# Reading a Binding Surface, One Mutation at a Time

The target is a putative enzyme from Actinomycetes, possibly one domain of a longer protein. Its sequence carries the LSGGQ motif typical of the ATP-binding domains of ABC transporters.

Target sequence: MLVDGLDVARHGREVRRRVGFVFTDPAAQLVMPTAVEDVALSLRRTHRDKDVRRRAALQVLADAGLDGLGDRSVHGLSGGQRQLLALAGVLATDPSLLVADEPTTLLDLGNSRRVGDLLLGLPQQLVLVTHDLELAARCDRALLVTDGRVVADGAAREVVEHYRRVA

The site combines helices and loops. A greasy stretch includes F23, L30, V31, M32 and, on a helix, L41. Beside it lie two acids, E37 and D38, and a strongly basic group: R44, R45, K50 and R53. The loop around L30 also offers backbone atoms that can hydrogen-bond.

The binder is a minibinder of 88 residues, and it is the first reference, the design each mutant is compared with.

Starting binder sequence: RRFLFDDEDAEEFLRFLQSLAARSPEARRAIERHFGGSDDPRRFDRDAVRDFFADLRARGLISDPYFERLERLFGGALAYDDYYADDQ

In silico complex, binder last:
Amino acid sequence: MLVDGLDVARHGREVRRRVGFVFTDPAAQLVMPTAVEDVALSLRRTHRDKDVRRRAALQVLADAGLDGLGDRSVHGLSGGQRQLLALAGVLATDPSLLVADEPTTLLDLGNSRRVGDLLLGLPQQLVLVTHDLELAARCDRALLVTDGRVVADGAAREVVEHYRRVA
Amino acid sequence: RRFLFDDEDAEEFLRFLQSLAARSPEARRAIERHFGGSDDPRRFDRDAVRDFFADLRARGLISDPYFERLERLFGGALAYDDYYADDQ
Repeated sequence: MLVDGLDVARHGREVRRRVGFVFTDPAAQLVMPTAVEDVALSLRRTHRDKDVRRRAALQVLADAGLDGLGDRSVHGLSGGQRQLLALAGVLATDPSLLVADEPTTLLDLGNSRRVGDLLLGLPQQLVLVTHDLELAARCDRALLVTDGRVVADGAAREVVEHYRRVA
Repeated sequence: RRFLFDDEDAEEFLRFLQSLAARSPEARRAIERHFGGSDDPRRFDRDAVRDFFADLRARGLISDPYFERLERLFGGALAYDDYYADDQ
């Protein structure tokens, strides 16, 4: 059985290129002991005052659905919460383009939907690599890649429907 | 020392080491090997910190995306290997 990755591009603005990456396993990019400290590191360049930076980090967490969890140990968060935290930390750097590599693969269905909803609601251009066909179908455009080759390119719903018929 | 940590950065680095030590006993031992004779990060030179992170990467204790984030967040103290493709 052939397993295909789907790349989805969401058209964005002509903005200075800063690329944010979201990886499959949030442990690959979470650095600090608590959620607020981890987000605050992403704000060091833009918020030099420590107290201002902490308050900004708490707001970033609230916007990502992690309100009240700022002082929580990262290791005490659920897998879904850790993925939301990693995403929040990336967004805090104010990227113009977001690349998400299998961001829901390790998550249960409920958390996959939460992360998917957050990603697809963002104004930034999104490049999504996923095997989650429901998530892929919600994008604007999809590329179906098989054996290193693009074998379909079109409206995401049509590409996903095509894949389901021939898989 | 001009090259590593003011008080705020030292505090953040200690908090980072705390998180890393909680992840595995091997990470804790690496911290002791590289910094056990010094408990003030303001006294860590750039090469010591760079060697520490190279050791962690070589042992598989941190991933490449994790390390890349550390380089962006802690500045030049960790940037050694990122500059090799751009050696001017």

All poses and binding outcomes here are computed by a model; no assay has measured any of them.

## 1. E12A and P25K

E12 sits on the binder's helix 1 and P25 on its helix 2. The starting design has no reliable predicted pose, so we can't say what either residue touches. E12A removes a negative charge, while P25K adds a positive one. Does this mutant bind the target more avidly than the reference, or less?

Equally avidly, according to the prediction, so the reference stays as it is. The mutant has no trustworthy pose either, and the contacts can't explain the tie.

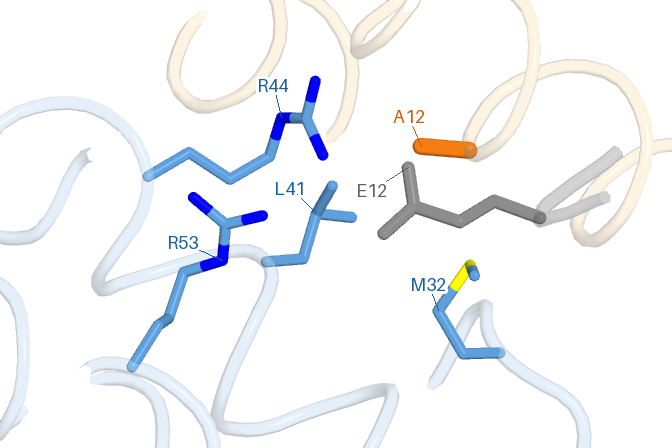
Close-up of E12A, with the old side chain in gray, the new one in orange and target residues M32, L41, R44 and R53 in blue. Only one of the repeated predictions is pictured each time, with dashes for its possible hydrogen bonds; only those that persist from model to model count as bonds in the text.

## 2. E12D

The same helix 1 position now changes from one acid to another. Aspartate keeps glutamate's negative charge on a shorter side chain. What E12 touches is still unknown. Does E12D make the binder stick better?

Yes, it is predicted to improve binding, and this mutant becomes the reference. A clear pose now appears, in which D12 packs against the target's M32 and L41 and forms a salt bridge with R44. An acid plausibly suits this basic patch, but with no earlier pose to compare, the contacts don't show why the shorter acid does better.

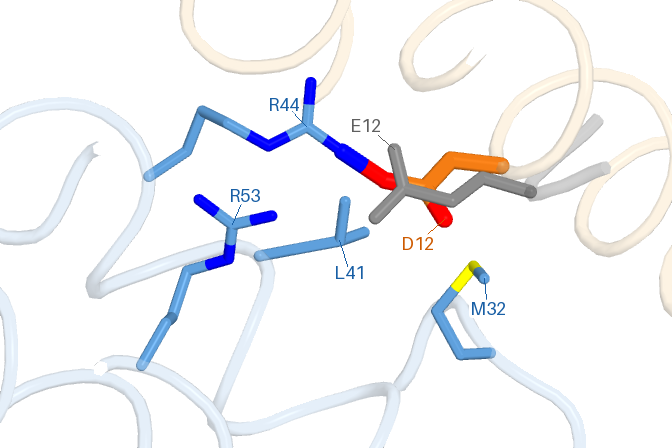
Close-up of E12D beside target residues M32, L41, R44 and R53.

## 3. F16K and D82Q

F16, on helix 1, packs against the target's V31. D82, in a loop near the binder's end, has no steady contact with the target. F16K replaces an aromatic ring with a charged chain, and D82Q removes a charge. Where does the double mutant land relative to the reference?

Far below it, by prediction, and the reference is kept. Neither new residue has a dependable pose. A likely reason is that lysine's charge is a poor match for greasy V31, though the two mutations aren't tested apart.

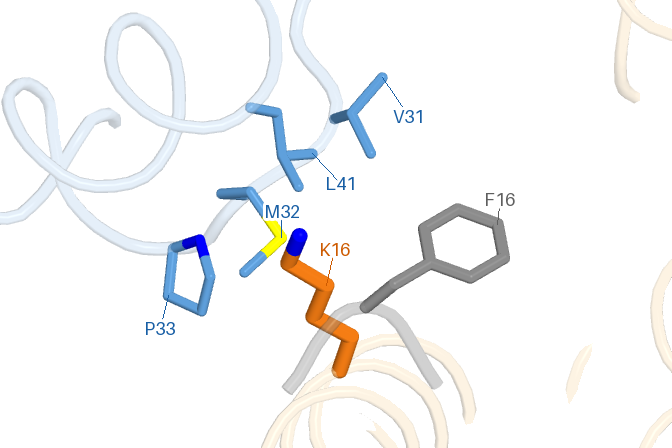
Close-up of F16K, the variant laid onto the earlier design's pose, with target residues V31, M32, P33 and L41.

## 4. R15N and F16L

These neighbors share helix 1. R15 packs against the target's M32 and P33 and forms a salt bridge with E37, while F16 rests on V31. R15N gives up the positive charge; F16L stays greasy but loses the ring. Is this mutant the stronger binder, or is the reference?

The reference, by a wide margin in the prediction, so it stays in place. The mutant's pose can't be trusted, so no new contacts can be read. Losing the charge that pairs with E37 may well contribute, but the pair leaves each mutation's share unknown.

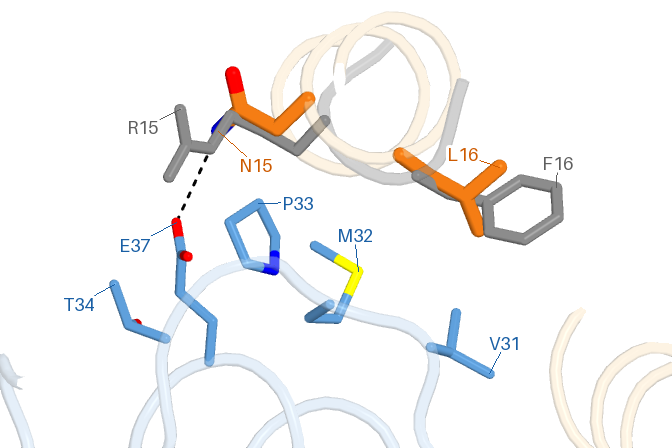
Close-up of R15N and F16L with target residues V31, M32, P33, T34 and E37.

## 5. Y66L and D82S

Y66, on helix 4, packs against the target's A28, Q29 and V31, and its side chain hydrogen-bonds to the backbone of L30. D82 again touches nothing steadily. What would you expect if Y66L and D82S were applied together?

Expect weaker binding, the model suggests; the reference doesn't change. L66 keeps only a backbone-to-backbone hydrogen bond with A28, while the binder's R69 gains packing on V31. Leucine has no polar group to replace tyrosine's bond to L30, which probably matters, and S82 makes no steady contact.

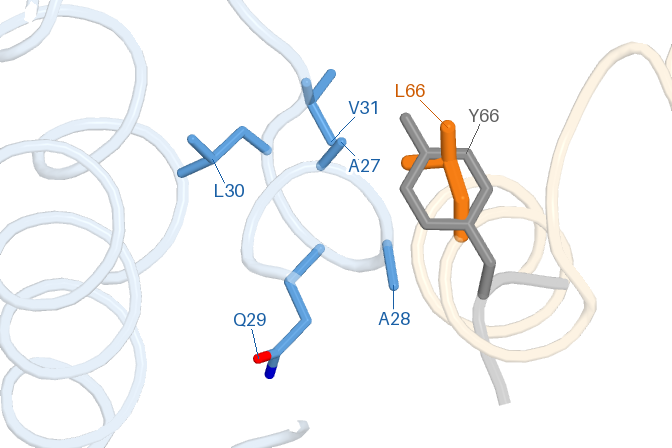
Close-up of Y66L with target residues A27, A28, Q29, L30 and V31.

## 6. D12R and L70A

D12 packs on the target's M32 and L41 and pairs with R44. On helix 4, L70 packs on V31. D12R reverses a charge, and L70A trims a greasy side chain to a stub. Does the mutant bind more or less avidly than the reference?

Much less avidly, as predicted, and the reference carries on. No reliable pose remains for either position. Arginine at 12 would probably repel R44, and alanine offers V31 less surface, but the two effects can't be separated here.

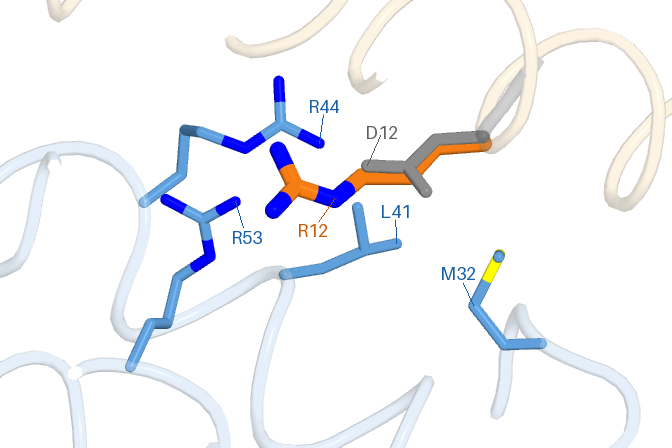
Close-up of D12R, the variant laid onto the earlier design's pose, with target residues M32, L41, R44 and R53.

## 7. R69L

R69 lies on helix 4. It packs against the target's Q29, and its side chain hydrogen-bonds to that residue's backbone. R69L swaps a long, charged side chain for a greasy one. Does it help the binder hold on?

No, it is predicted to make binding far worse, so the reference remains. The confident pose disappears. This mutation stands alone, so the loss belongs to it: leucine can't form arginine's hydrogen bond, which is a likely part of the cause.

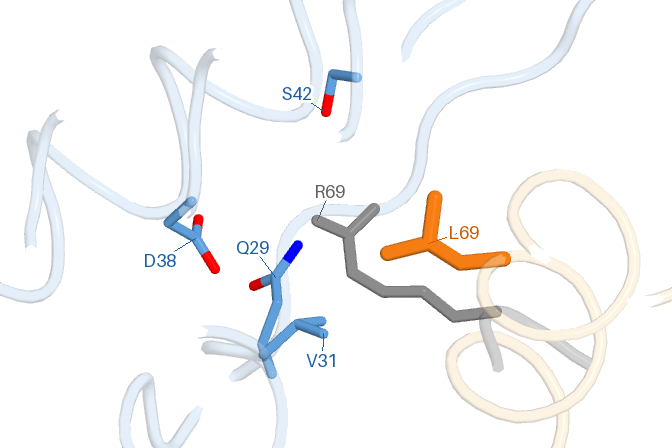
Close-up of R69L with target residues Q29, V31, D38 and S42.

## 8. E8D and L73N

E8, on helix 1, packs against the target's R44 and forms a salt bridge with R53. L73, on helix 4, packs on L41. E8D shortens an acid, and L73N puts a polar side chain where a greasy one was. Where does this mutant land?

Above the reference, by prediction, and it takes over that role. The pose shifts. D8 is left with only a slight contact to K50, while N73 still packs on L41 and its backbone hydrogen-bonds to R44. Elsewhere, the side chains of S63 and R69 gain hydrogen bonds to the backbones of A28 and D38, and Y66 gains a backbone-to-backbone bond with A28. D12 loses its packing on M32 and L41, and R15 its packing on M32. The new hydrogen bonds may outweigh those losses, but neither mutation can claim the credit.

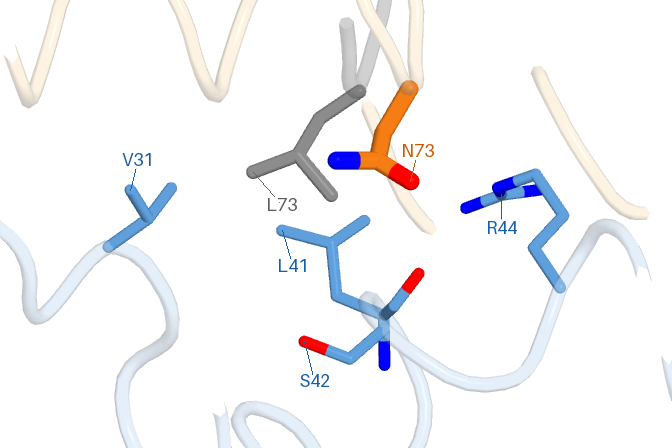
Close-up of L73N with target residues V31, L41, S42 and R44.

## 9. D12E and R69E

In the new reference, D12 forms a salt bridge with the target's R44. R69 now does a great deal: it hydrogen-bonds to the backbones of Q29 and D38 and to S42, packs on V31, and forms a salt bridge with D38. D12E lengthens the acid; R69E turns a positive charge negative. Which is the stronger binder, mutant or reference?

The reference, and the predicted gap is large, so it stays. The mutant has no dependable pose. A glutamate at 69 would likely repel D38, though D12E may also play a part.

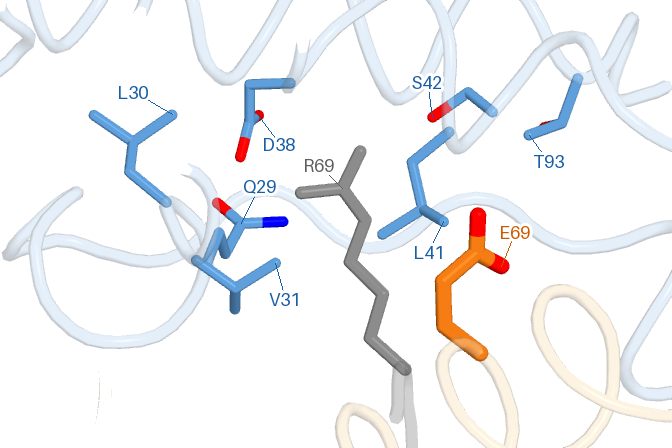
Close-up of R69E with target residues Q29, L30, V31, D38, L41, S42 and T93.

## 10. R15M

R15 still forms its salt bridge with the target's E37. R15M keeps a long side chain but discards the charge. What would you expect from this change alone?

Expect much weaker binding, on the model's account; the reference is unchanged. M15 packs against P33 and E37, so it still reaches the site. On helix 4, R72 loses a backbone hydrogen bond to R45. The missing positive charge opposite E37 is the likeliest reason.

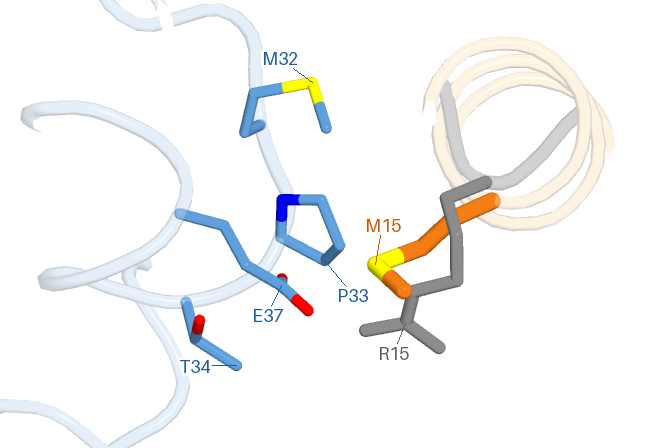
Close-up of R15M with target residues M32, P33, T34 and E37.

## 11. N73Q

N73 packs on the target's L41, and its backbone hydrogen-bonds to R44. N73Q keeps the same polar group on a longer side chain. Does the mutant bind more avidly, or less?

About equally avidly, in the prediction, so the reference holds. Q73 keeps both contacts, although S63 loses its hydrogen bond to A28's backbone. The similar chemistry of the two side chains probably explains the tie.

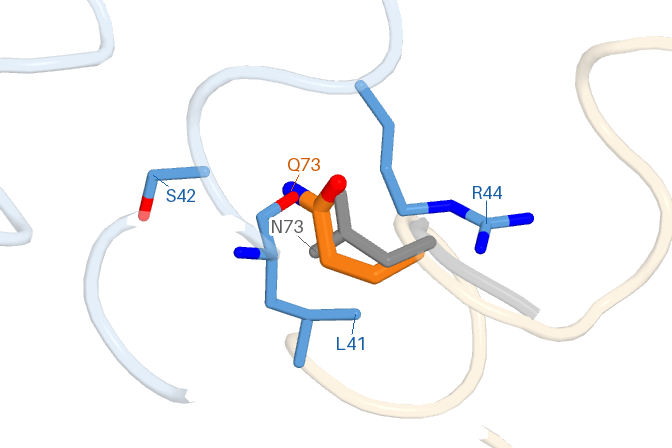
Close-up of N73Q with target residues L41, S42 and R44.

## 12. E68P

E68 is on helix 4, between Q29's partner R69 and the rest of the chain, yet it has no steady contact with the target itself. E68P brings in a rigid residue. Does it make the binder stick better?

No, binding is predicted to become far worse, and the reference is kept. P68 also touches nothing steadily, but the pose shifts. S63 and Y66 both lose their hydrogen bonds with A28, while R23 gains one to L30's backbone and N73 one to R44. Proline's rigidity may disturb the backbone here, harming the interface indirectly.

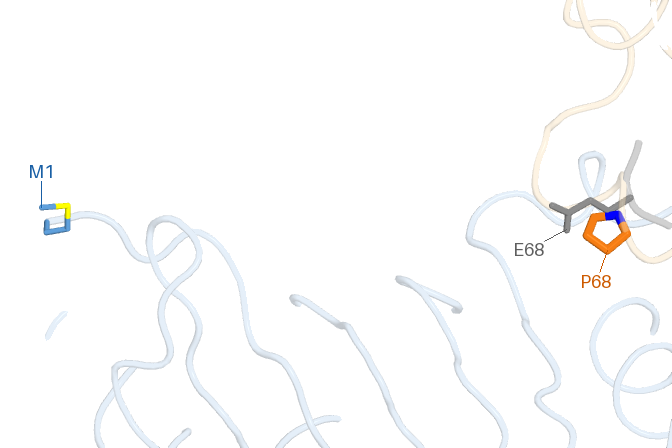
Close-up of E68P with target residue M1.

## 13. N73M

Position 73 returns, with N73 still packing on the target's L41 and bonding through its backbone to R44. N73M makes the side chain greasy. Where does it land relative to the reference?

Below it, the model predicts, so the reference stays. M73 still packs on L41, but the backbone hydrogen bond to R44 is gone and the pose shifts. Losing the side chain's polarity may be the reason, since glutamine kept it and held level.

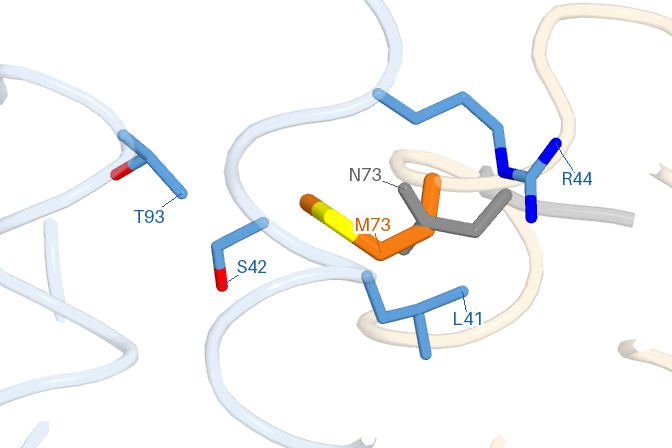
Close-up of N73M with target residues L41, S42, R44 and T93.

## 14. D9N

D9, on helix 1, forms a salt bridge with the target's R44. D9N keeps nearly the same size and shape but removes the charge. Is the mutant a stronger binder than the reference, or a weaker one?

A weaker one, by prediction, and it isn't carried forward. N9 has only a slight contact with R44. The pose shifts: D8 gains salt bridges with R44 and R53, and R72 a hydrogen bond to R16's backbone. Those gains don't make up the difference, perhaps because the basic patch now faces one fewer negative charge.

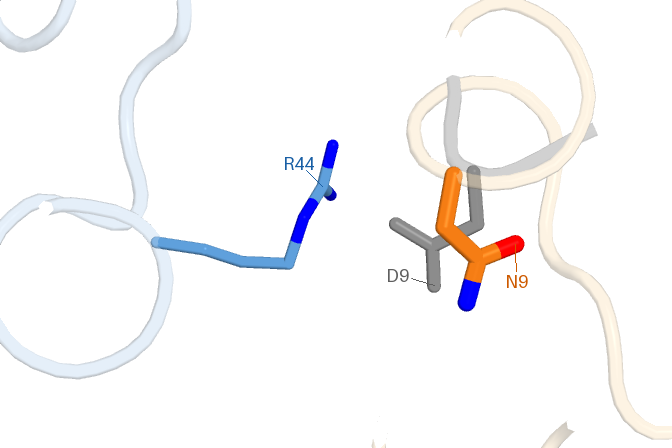
Close-up of D9N with target residue R44.

## 15. E68G and R69M

E68 still has no steady contact. Its neighbor R69 keeps its full set: hydrogen bonds to the backbones of Q29 and D38 and to S42, a salt bridge with D38, and packing on V31. E68G brings in the most flexible residue, and R69M removes a charge. What would you expect of the pair?

Expect much weaker binding, as modelled; the reference stands. M69 only packs on Q29, and G68 touches nothing steadily. The pose shifts, costing E11 its salt bridge with K50 and both S63 and Y66 their hydrogen bonds with A28. Methionine can't replace arginine's charge, a probable cause, though E68G may add to the damage.

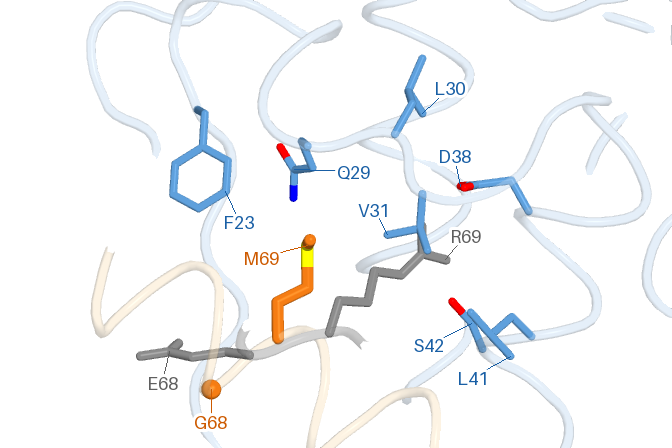
Close-up of R69M and E68G with target residues F23, Q29, L30, V31, D38, L41 and S42.

## 16. Y66Q

Y66 now packs on the target's A28, L30 and V31 and shares a backbone-to-backbone hydrogen bond with A28. Y66Q trades the aromatic ring for a smaller polar side chain. Does the mutant bind more avidly, or less?

More avidly, according to the prediction, and it becomes the reference. Q66's side chain hydrogen-bonds to the backbones of A27 and L30 while still packing on A28, Q29 and V31. F16 also gains packing on M32, and F74 on R44. Glutamine's polar end probably suits this exposed backbone.

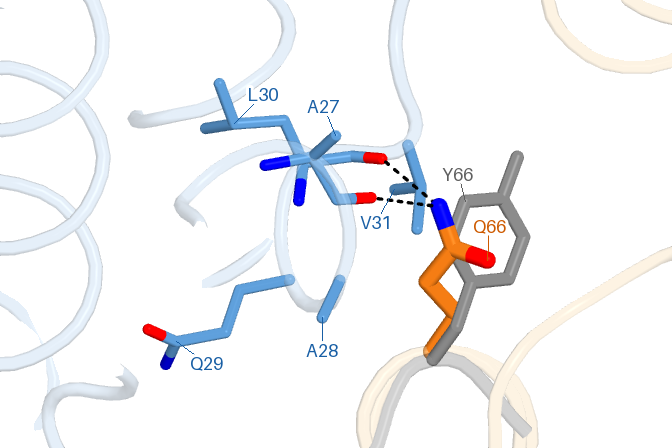
Close-up of Y66Q with target residues A27, A28, Q29, L30 and V31.

## 17. D12A and Q66W

D12 now forms salt bridges with both R44 and R53 of the target, and Q66 has the contacts just described. D12A removes an acid, while Q66W installs a large aromatic side chain. Does the combination help?

No, it is predicted to bind worse, so the reference stays. A12 makes only slight contact with M32 and R44. W66 keeps the hydrogen bonds to A27 and L30 and packs broadly. D8 picks up salt bridges with R44 and R53, and R15 packs on P33, but F16 loses M32, L70 loses V31 and N73 its bond to R44. Losing D12's charge is a plausible cause, but the pairing leaves it unproven.

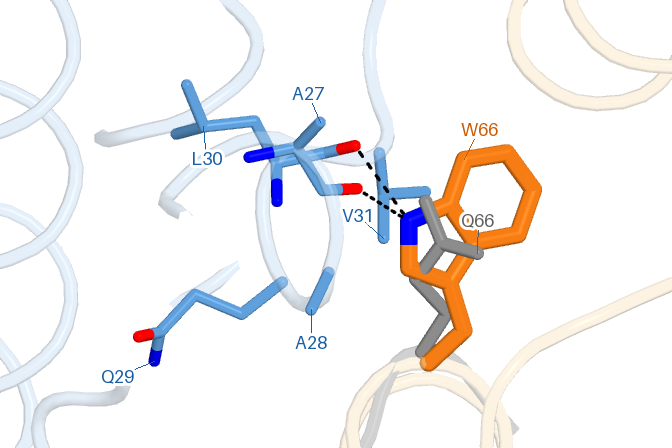
Close-up of Q66W with target residues A27, A28, Q29, L30 and V31.

## 18. F5L and D9E

F5, in a loop before helix 1, has no steady contact with the target. D9 packs on R44 and forms a salt bridge with it. F5L swaps one greasy residue for another, and D9E lengthens an acid. Where does this mutant land?

Above the reference, in the prediction, and it replaces it. L5 still touches nothing steadily, and E9 only grazes R44. D8 gains salt bridges with R44 and R53 and R15 packs on P33, while D8 loses K50, D12 loses R53 and F16 loses M32. With gains and losses this mixed, the contacts don't settle the reason, and the two mutations can't be separated.

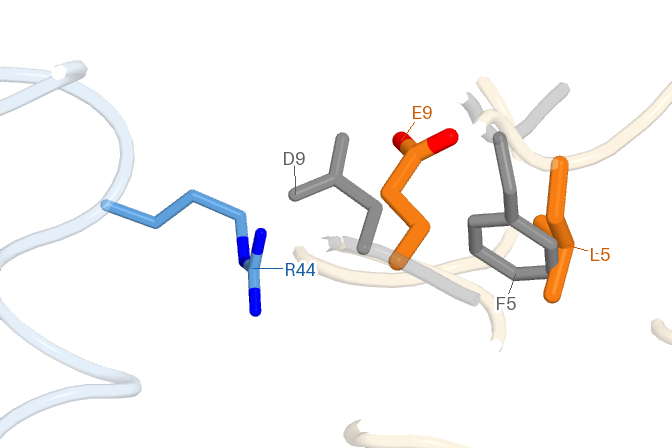
Close-up of D9E and F5L with target residue R44.

## The final design

That last mutant is the best design overall, predicted to rank far above the start. It carries F5L, E8D, D9E, E12D, Y66Q and L73N.

Final binder sequence: RRFLLDDDEAEDFLRFLQSLAARSPEARRAIERHFGGSDDPRRFDRDAVRDFFADLRARGLISDPQFERLERNFGGALAYDDYYADDQ

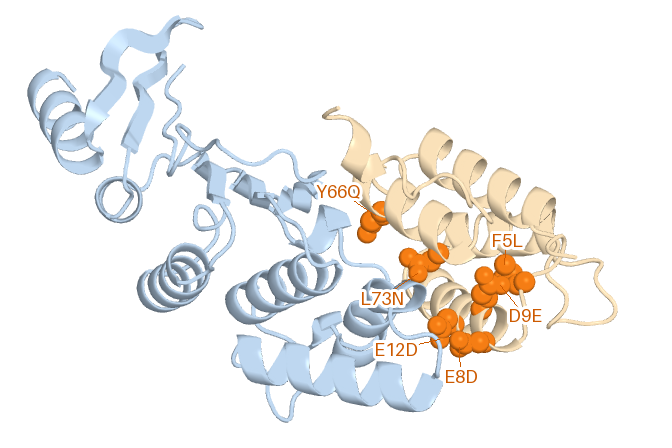
The whole final complex, with the target in pale blue, the binder in pale orange and the side chains that differ from the start as orange spheres.

## What this target wants from a binder

The predictions favor a binder whose charges mirror the target's. On helix 1, acids belong opposite the basic patch: in the final model D8 and D12 pair with R44, D8 also with R53, and E11 with K50. At 9, removing the charge is predicted to hurt, while glutamate appears in a better design alongside F5L. At 12, aspartate beats glutamate in the starting design; later replacements all came with second mutations, so their lesson is less certain.

Arginine is favored at 15, facing E37, and at 69, facing D38 and nearby backbone. Single swaps to methionine at 15 and leucine at 69 are both predicted to be very costly, so greasy replacements are best avoided there.

Greasy side chains at 16 and 70 suit V31, though the mutations tested there were always paired. At 66, glutamine is favored for combining packing with hydrogen bonds to the backbones of A27 and L30. At 73, asparagine and glutamine look interchangeable, and methionine worse.

Finally, a residue that touches nothing can still matter: proline at 68 is predicted to do great harm. Keep the helix 4 backbone undisturbed, and keep S63 near A28.